Editing a minibinder against an archaeal YgiT-type zinc finger

The target is a YgiT-type zinc finger from Archaea.

Target sequence: MKPGLCQFCKGTMKEGKTEFIAHVRDQVIVIKDIPAFVCERCGEAWFSYETSEKIDKVMQDVHAGTICVRPLAAGEIELPA

Starting binder: SLVMARSARNFIQLAGIKMMNLVEERVEKGDKNAAEEGKKKLRADAKAIENAVDLQPYLSPAEKEAIKQMVREDLDEYLKVIDRIAAN

The predicted pose of the binder on its target:
């Protein structure tokens, strides 16, 4: 399926890149530079079925510990009330 | 937390996009049950994501419920898309 309009807000879909962020065990994993159509109004992304299968495979390998990830330093802070 | 919320939303997005494509293919082949079977599977996927959120030891009950509600809201949007696919 090739999107012309965003299914969520009906904004125009533009070719671009998205990220997939996952929390796996004690790690935060970021899959970068995913080819996608990105809504210019709301920012929702749509990617092809082929791309979704690639993401599935990466996530399976992350869960199994059979893929090397590039380590990143990260911290999380909540804004105080 | 924000990371956990984004992770849960990315997983429901992944499940939703996959199901939209599978339903579209089945509808094009004349399968009249595609939408209902697809919605049933996607609801099960969302429940699995919610269960995984519940198992997180570092989230408060309020955080868990907020994240699960985001998953449900995103699920509802994908279910509407699936119905629109089948209506064409």

All structures here are computed rather than measured, as is every verdict on whether an edit strengthens, weakens or maintains binding.

1. In the binder's first helix, Asn21 rests against the target's Tyr49. What does N21H do to the starting design? Result: Predicted affinity rises sharply, and the edit is carried forward. His21 contacts target Trp46, Ser48 and Tyr49 and hydrogen-bonds to the backbone of Phe47 and Tyr49. The ring probably helps by covering more surface while bringing its nitrogens within reach of that backbone.

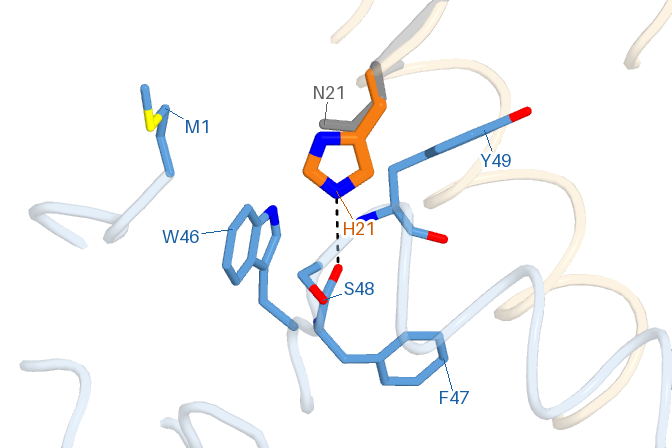
N21H beside target Trp46, Phe47, Ser48 and Tyr49, with the old side chain gray, the new one orange and target residues blue. Only one of the repeated predictions is pictured each time, with dashes for its possible hydrogen bonds; some don't hold up in repeat predictions, and the text doesn't count them.

2. Earlier in that helix, Ser7 touches target Ala22 and Asn10 touches target Phe20, and they hydrogen-bond to the target backbone at His23 and Ile21, respectively. How does S7Y+N10M compare with the best design so far? Result: Predicted affinity falls steeply, and both edits are dropped. The binder cannot be placed with confidence, so its new contacts are unknown. Bulkier side chains may disrupt bonding to the target strand, but this round cannot separate the two edits.

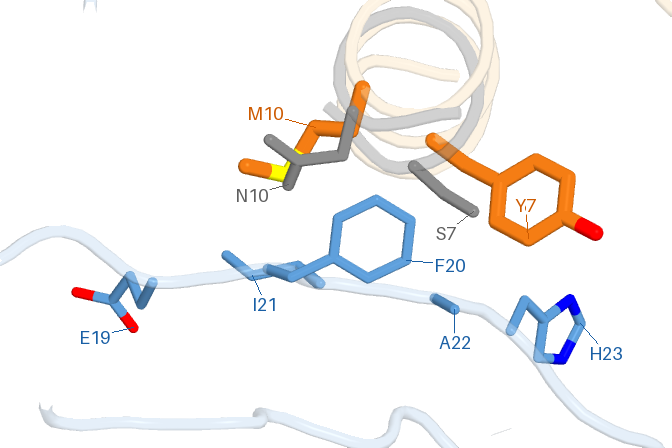
S7Y+N10M with target residues Glu19 through His23.

3. What happens with S7M alone, which replaces the serine that meets target Ala22 and the His23 backbone? Result: There is a large fall in predicted affinity, so Ser7 stays. Methionine touches target Ile21, Ala22, His23 and Val28 but lacks the hydrogen bond, and binder Leu2, Val3 and Met4 lose contacts. The longer side chain likely pushes the start of the helix away.

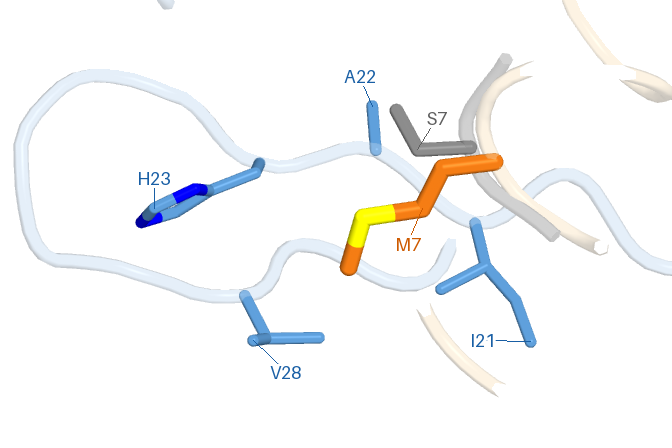
S7M with target Ile21, Ala22, His23 and Val28.

4. Binder Val3, near the start of the first helix, leans on target Val28. Does V3I matter? Result: Predicted affinity holds about level, and Val3 is retained. Isoleucine meets the same partner, so its extra carbon seems to add little.

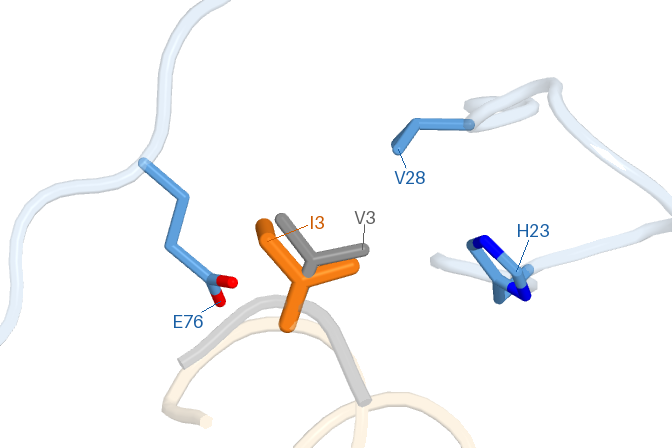
V3I with target His23, Val28 and Glu76.

5. Tyr58, in a binder loop, has no consistent target contact, while Glu77, in the third helix, lies against target Phe8. What follows from Y58E+E77K? Result: Predicted affinity rises, and both edits join N21H. Glu58 just grazes target His23, and Lys77 still lies against Phe8. The altered charges may suit the target better, but the contacts do not explain the gain, and neither edit can be credited alone.

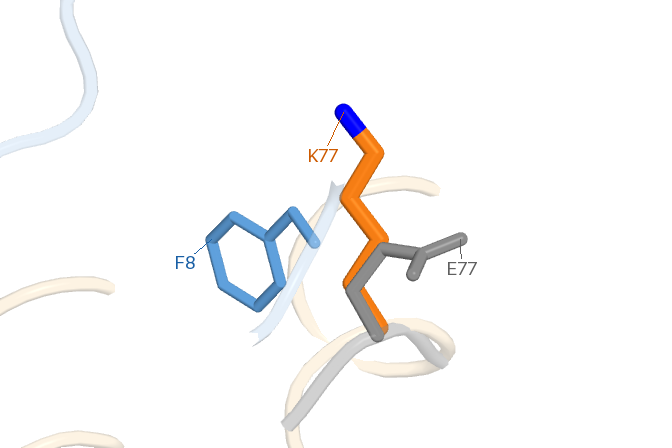
E77K with target Phe8.

6. Leu14, midway along the binder's first helix, nestles among target Phe20, Phe47, Ser52 and Ile55. How does L14F fare? Result: The edit lowers predicted affinity and is set aside. Phenylalanine keeps those partners and reaches target Asp56, but the binder loses contacts elsewhere, including that of Lys18 with target Tyr49. The larger ring may shift how the helix sits.

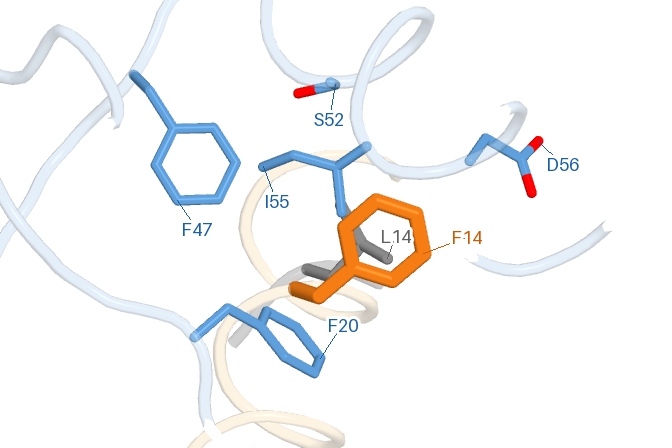
L14F with target Phe20, Phe47, Ser52, Ile55 and Asp56.

7. One turn away, binder Phe11 covers target Phe20, Ala22 and Met59. What is the effect of F11V? Result: Predicted affinity falls, so Phe11 remains. Valine only brushes Phe20 and is probably too short to span this hydrophobic patch.

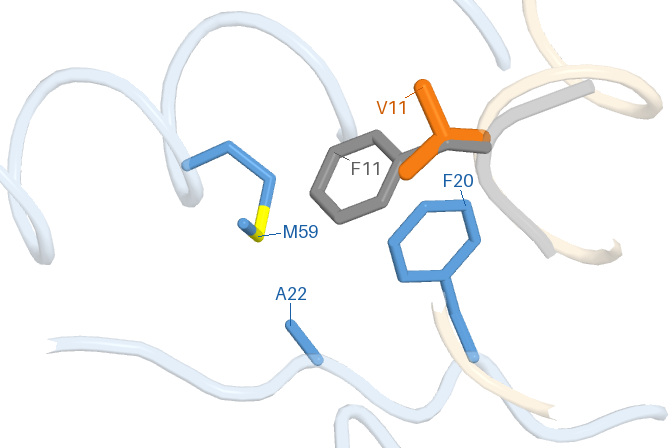
F11V with target Phe20, Ala22 and Met59.

8. In the best design so far, Met20 of the first helix contacts target Trp46. What does M20V bring? Result: Predicted affinity rises, and the edit is kept. Valine also contacts Trp46, while hydrogen bonds from binder Tyr78 to target Glu44 and from binder Arg84 to the target's Gln7 side chain disappear. A compact side chain may give up less freedom on binding, though the contacts alone do not account for the rise.

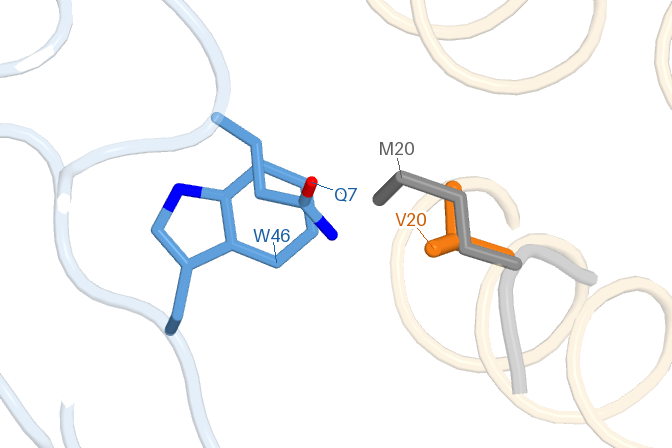
M20V with target Gln7 and Trp46.

9. Binder Leu2, at the tip of the first helix, skims target Glu76. How does the design respond to L2P? Result: Predicted affinity is essentially unchanged, and Leu2 stays. Proline lightly touches target Glu76 and Glu78, and binder Arg6 gains a hydrogen bond to the target's Glu19 backbone. Proline is often tolerated in a helix's first turn, which may apply here.

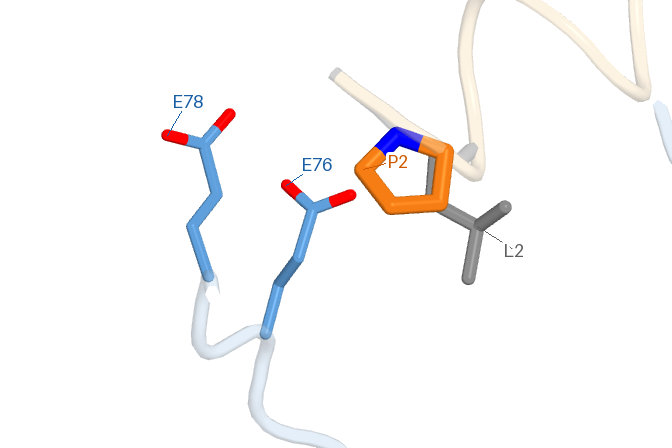
L2P with target Glu76 and Glu78.

10. Binder Lys77 sits against target Phe8. Does K77I make a difference? Result: Predicted affinity stays about the same, so Lys77 is retained. Isoleucine touches target Gln7 and Phe8, while binder Asp74 gains contact with Phe8 and binder Val81 loses it. A positive charge at position 77 appears unnecessary.

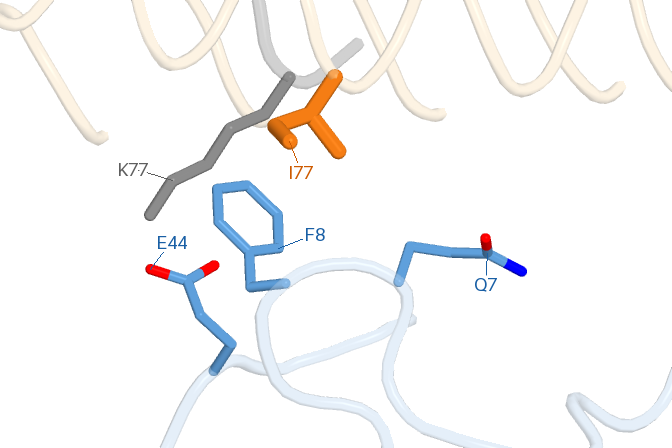
K77I with target Gln7, Phe8 and Glu44.

11. What if L14H puts histidine where binder Leu14 meets target Phe20, Phe47, Ser52 and Ile55? Result: Predicted affinity falls, and the edit is dropped. Histidine keeps these neighbors and adds a hydrogen bond to the Ser52 backbone. That bond probably cannot repay the cost of burying a polar ring in a largely hydrophobic pocket.

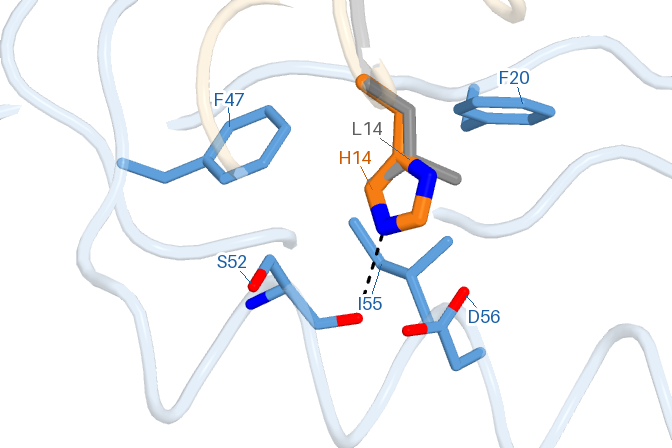
L14H with target Phe20, Phe47, Ser52 and Ile55.

12. And what of L14I, which places an isomer of leucine among the same target residues? Result: This round also lowers predicted affinity, leaving Leu14 in place. Isoleucine holds target Phe20, Phe47 and Ile55 but misses Ser52, while binder Lys77 gains a salt bridge to target Glu44. Taken with the phenylalanine and histidine variants, this suggests that the pocket favors leucine's shape as well as its hydrophobicity.

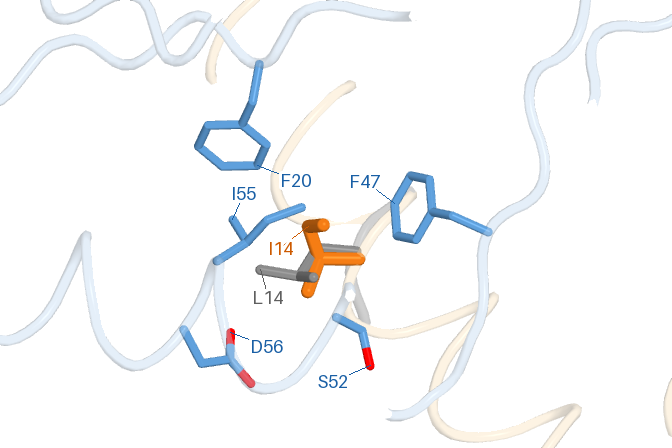
L14I with target Phe20, Phe47, Ser52 and Ile55.

13. Tyr78, in the binder's third helix, lies against target Phe8 and Trp46. What does Y78P do? Result: Predicted affinity falls, and Tyr78 is kept. Proline scarcely reaches Phe8 and no longer meets Trp46. Lost aromatic packing is a likely cause, and proline may also strain the helix.

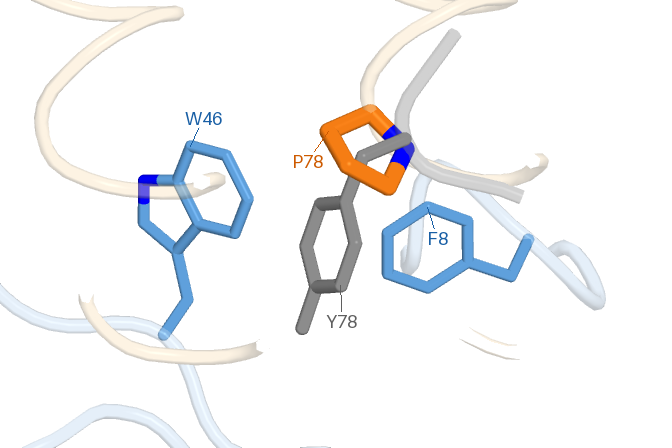
Y78P with target Phe8 and Trp46.

14. Binder His21 now touches target Ser48 and Tyr49 and bonds to the backbone of Phe47 and Tyr49. How does H21D compare? Result: Predicted affinity falls, so histidine stays. Aspartate keeps only the Tyr49 contact, much like the original asparagine. It is shorter and normally cannot donate a side-chain hydrogen bond, which may explain the loss.

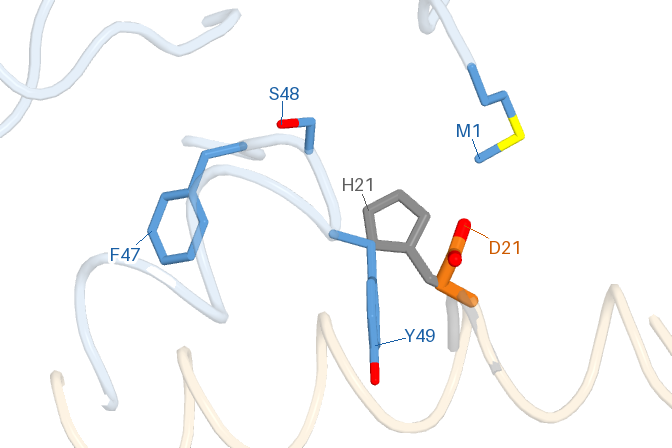
H21D with target Phe47, Ser48 and Tyr49.

15. Binder Ser7 fits against target Ala22 and His23, bonding to the latter's backbone. What comes of S7E? Result: The edit brings a fall in predicted affinity and is not adopted. Glutamate adds contact with target Ile21 and bonds to both the backbone and side chain of His23, but binder Phe11 loses touch with target Met59. As with methionine, extra length here seems to disturb neighboring contacts.

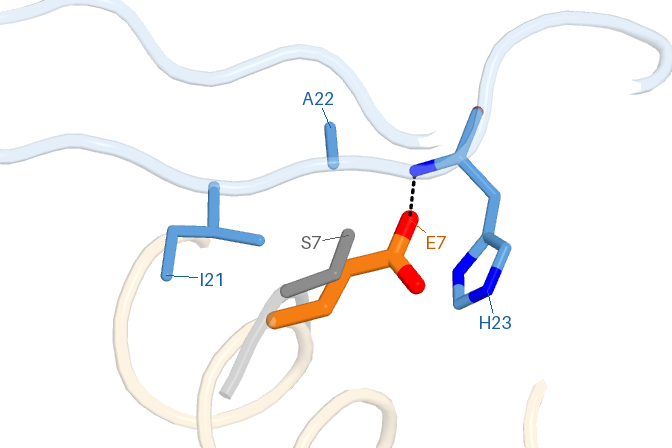
S7E with target Ile21, Ala22 and His23.

16. Glu24, late in the binder's first helix, makes glancing contact with target Gln7. Does E24I shift anything? Result: Predicted affinity hardly moves, and Glu24 remains. Isoleucine only grazes target Met1, suggesting that this position is peripheral.

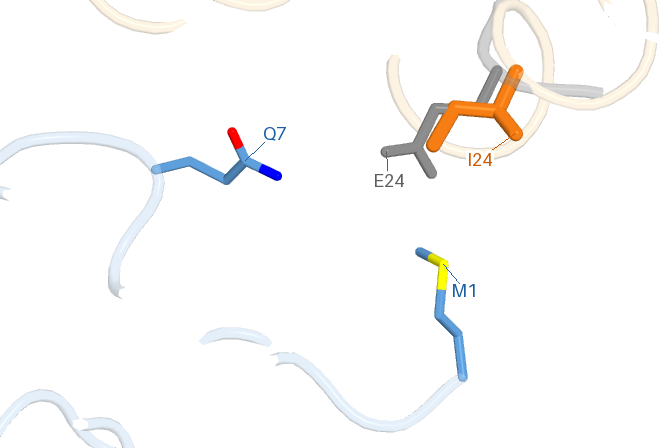
E24I with target Met1 and Gln7.

The best design overall carries M20V+N21H+Y58E+E77K. Its predicted affinity is far above that of the starting binder, and its interface is modelled with confidence.

Final binder: SLVMARSARNFIQLAGIKMVHLVEERVEKGDKNAAEEGKKKLRADAKAIENAVDLQPELSPAEKEAIKQMVREDLDKYLKVIDRIAAN

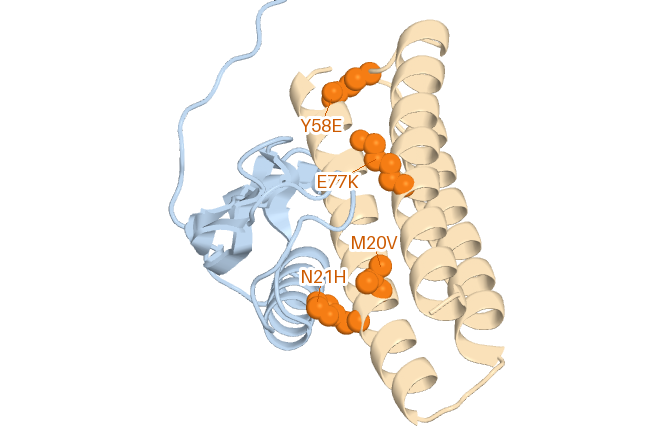
The whole final complex, with the target pale blue, the binder pale orange and the side chains changed by M20V+N21H+Y58E+E77K as orange spheres.

The predictions favor a binder whose first helix carries most of the interface, combining hydrophobic packing with hydrogen bonds to the target's backbone. They favor a small serine at position 7 against target Ala22 and His23, a large hydrophobic side chain such as Phe11 over target Phe20 and Met59, and leucine at 14 among target Phe20, Phe47 and Ile55. Further along, valine is preferred to methionine at 20, beside target Trp46, and histidine at 21 reaches the target backbone at Phe47 and Tyr49. Binder Asn10, Gln13, Ile17 and Lys18 also make modelled contacts, though none is tested alone.

In the third helix, the predictions favor aromatic Tyr78 against target Phe8 and Trp46. Binder Glu58 and Lys77 are supported only as a pair, and isoleucine serves about as well at 77. Binder positions 2, 3 and 24 tolerate the edits tried. To preserve predicted affinity, avoid long side chains at 7, a small one at 11, rings or beta-branching at 14, aspartate at 21 and proline at 78.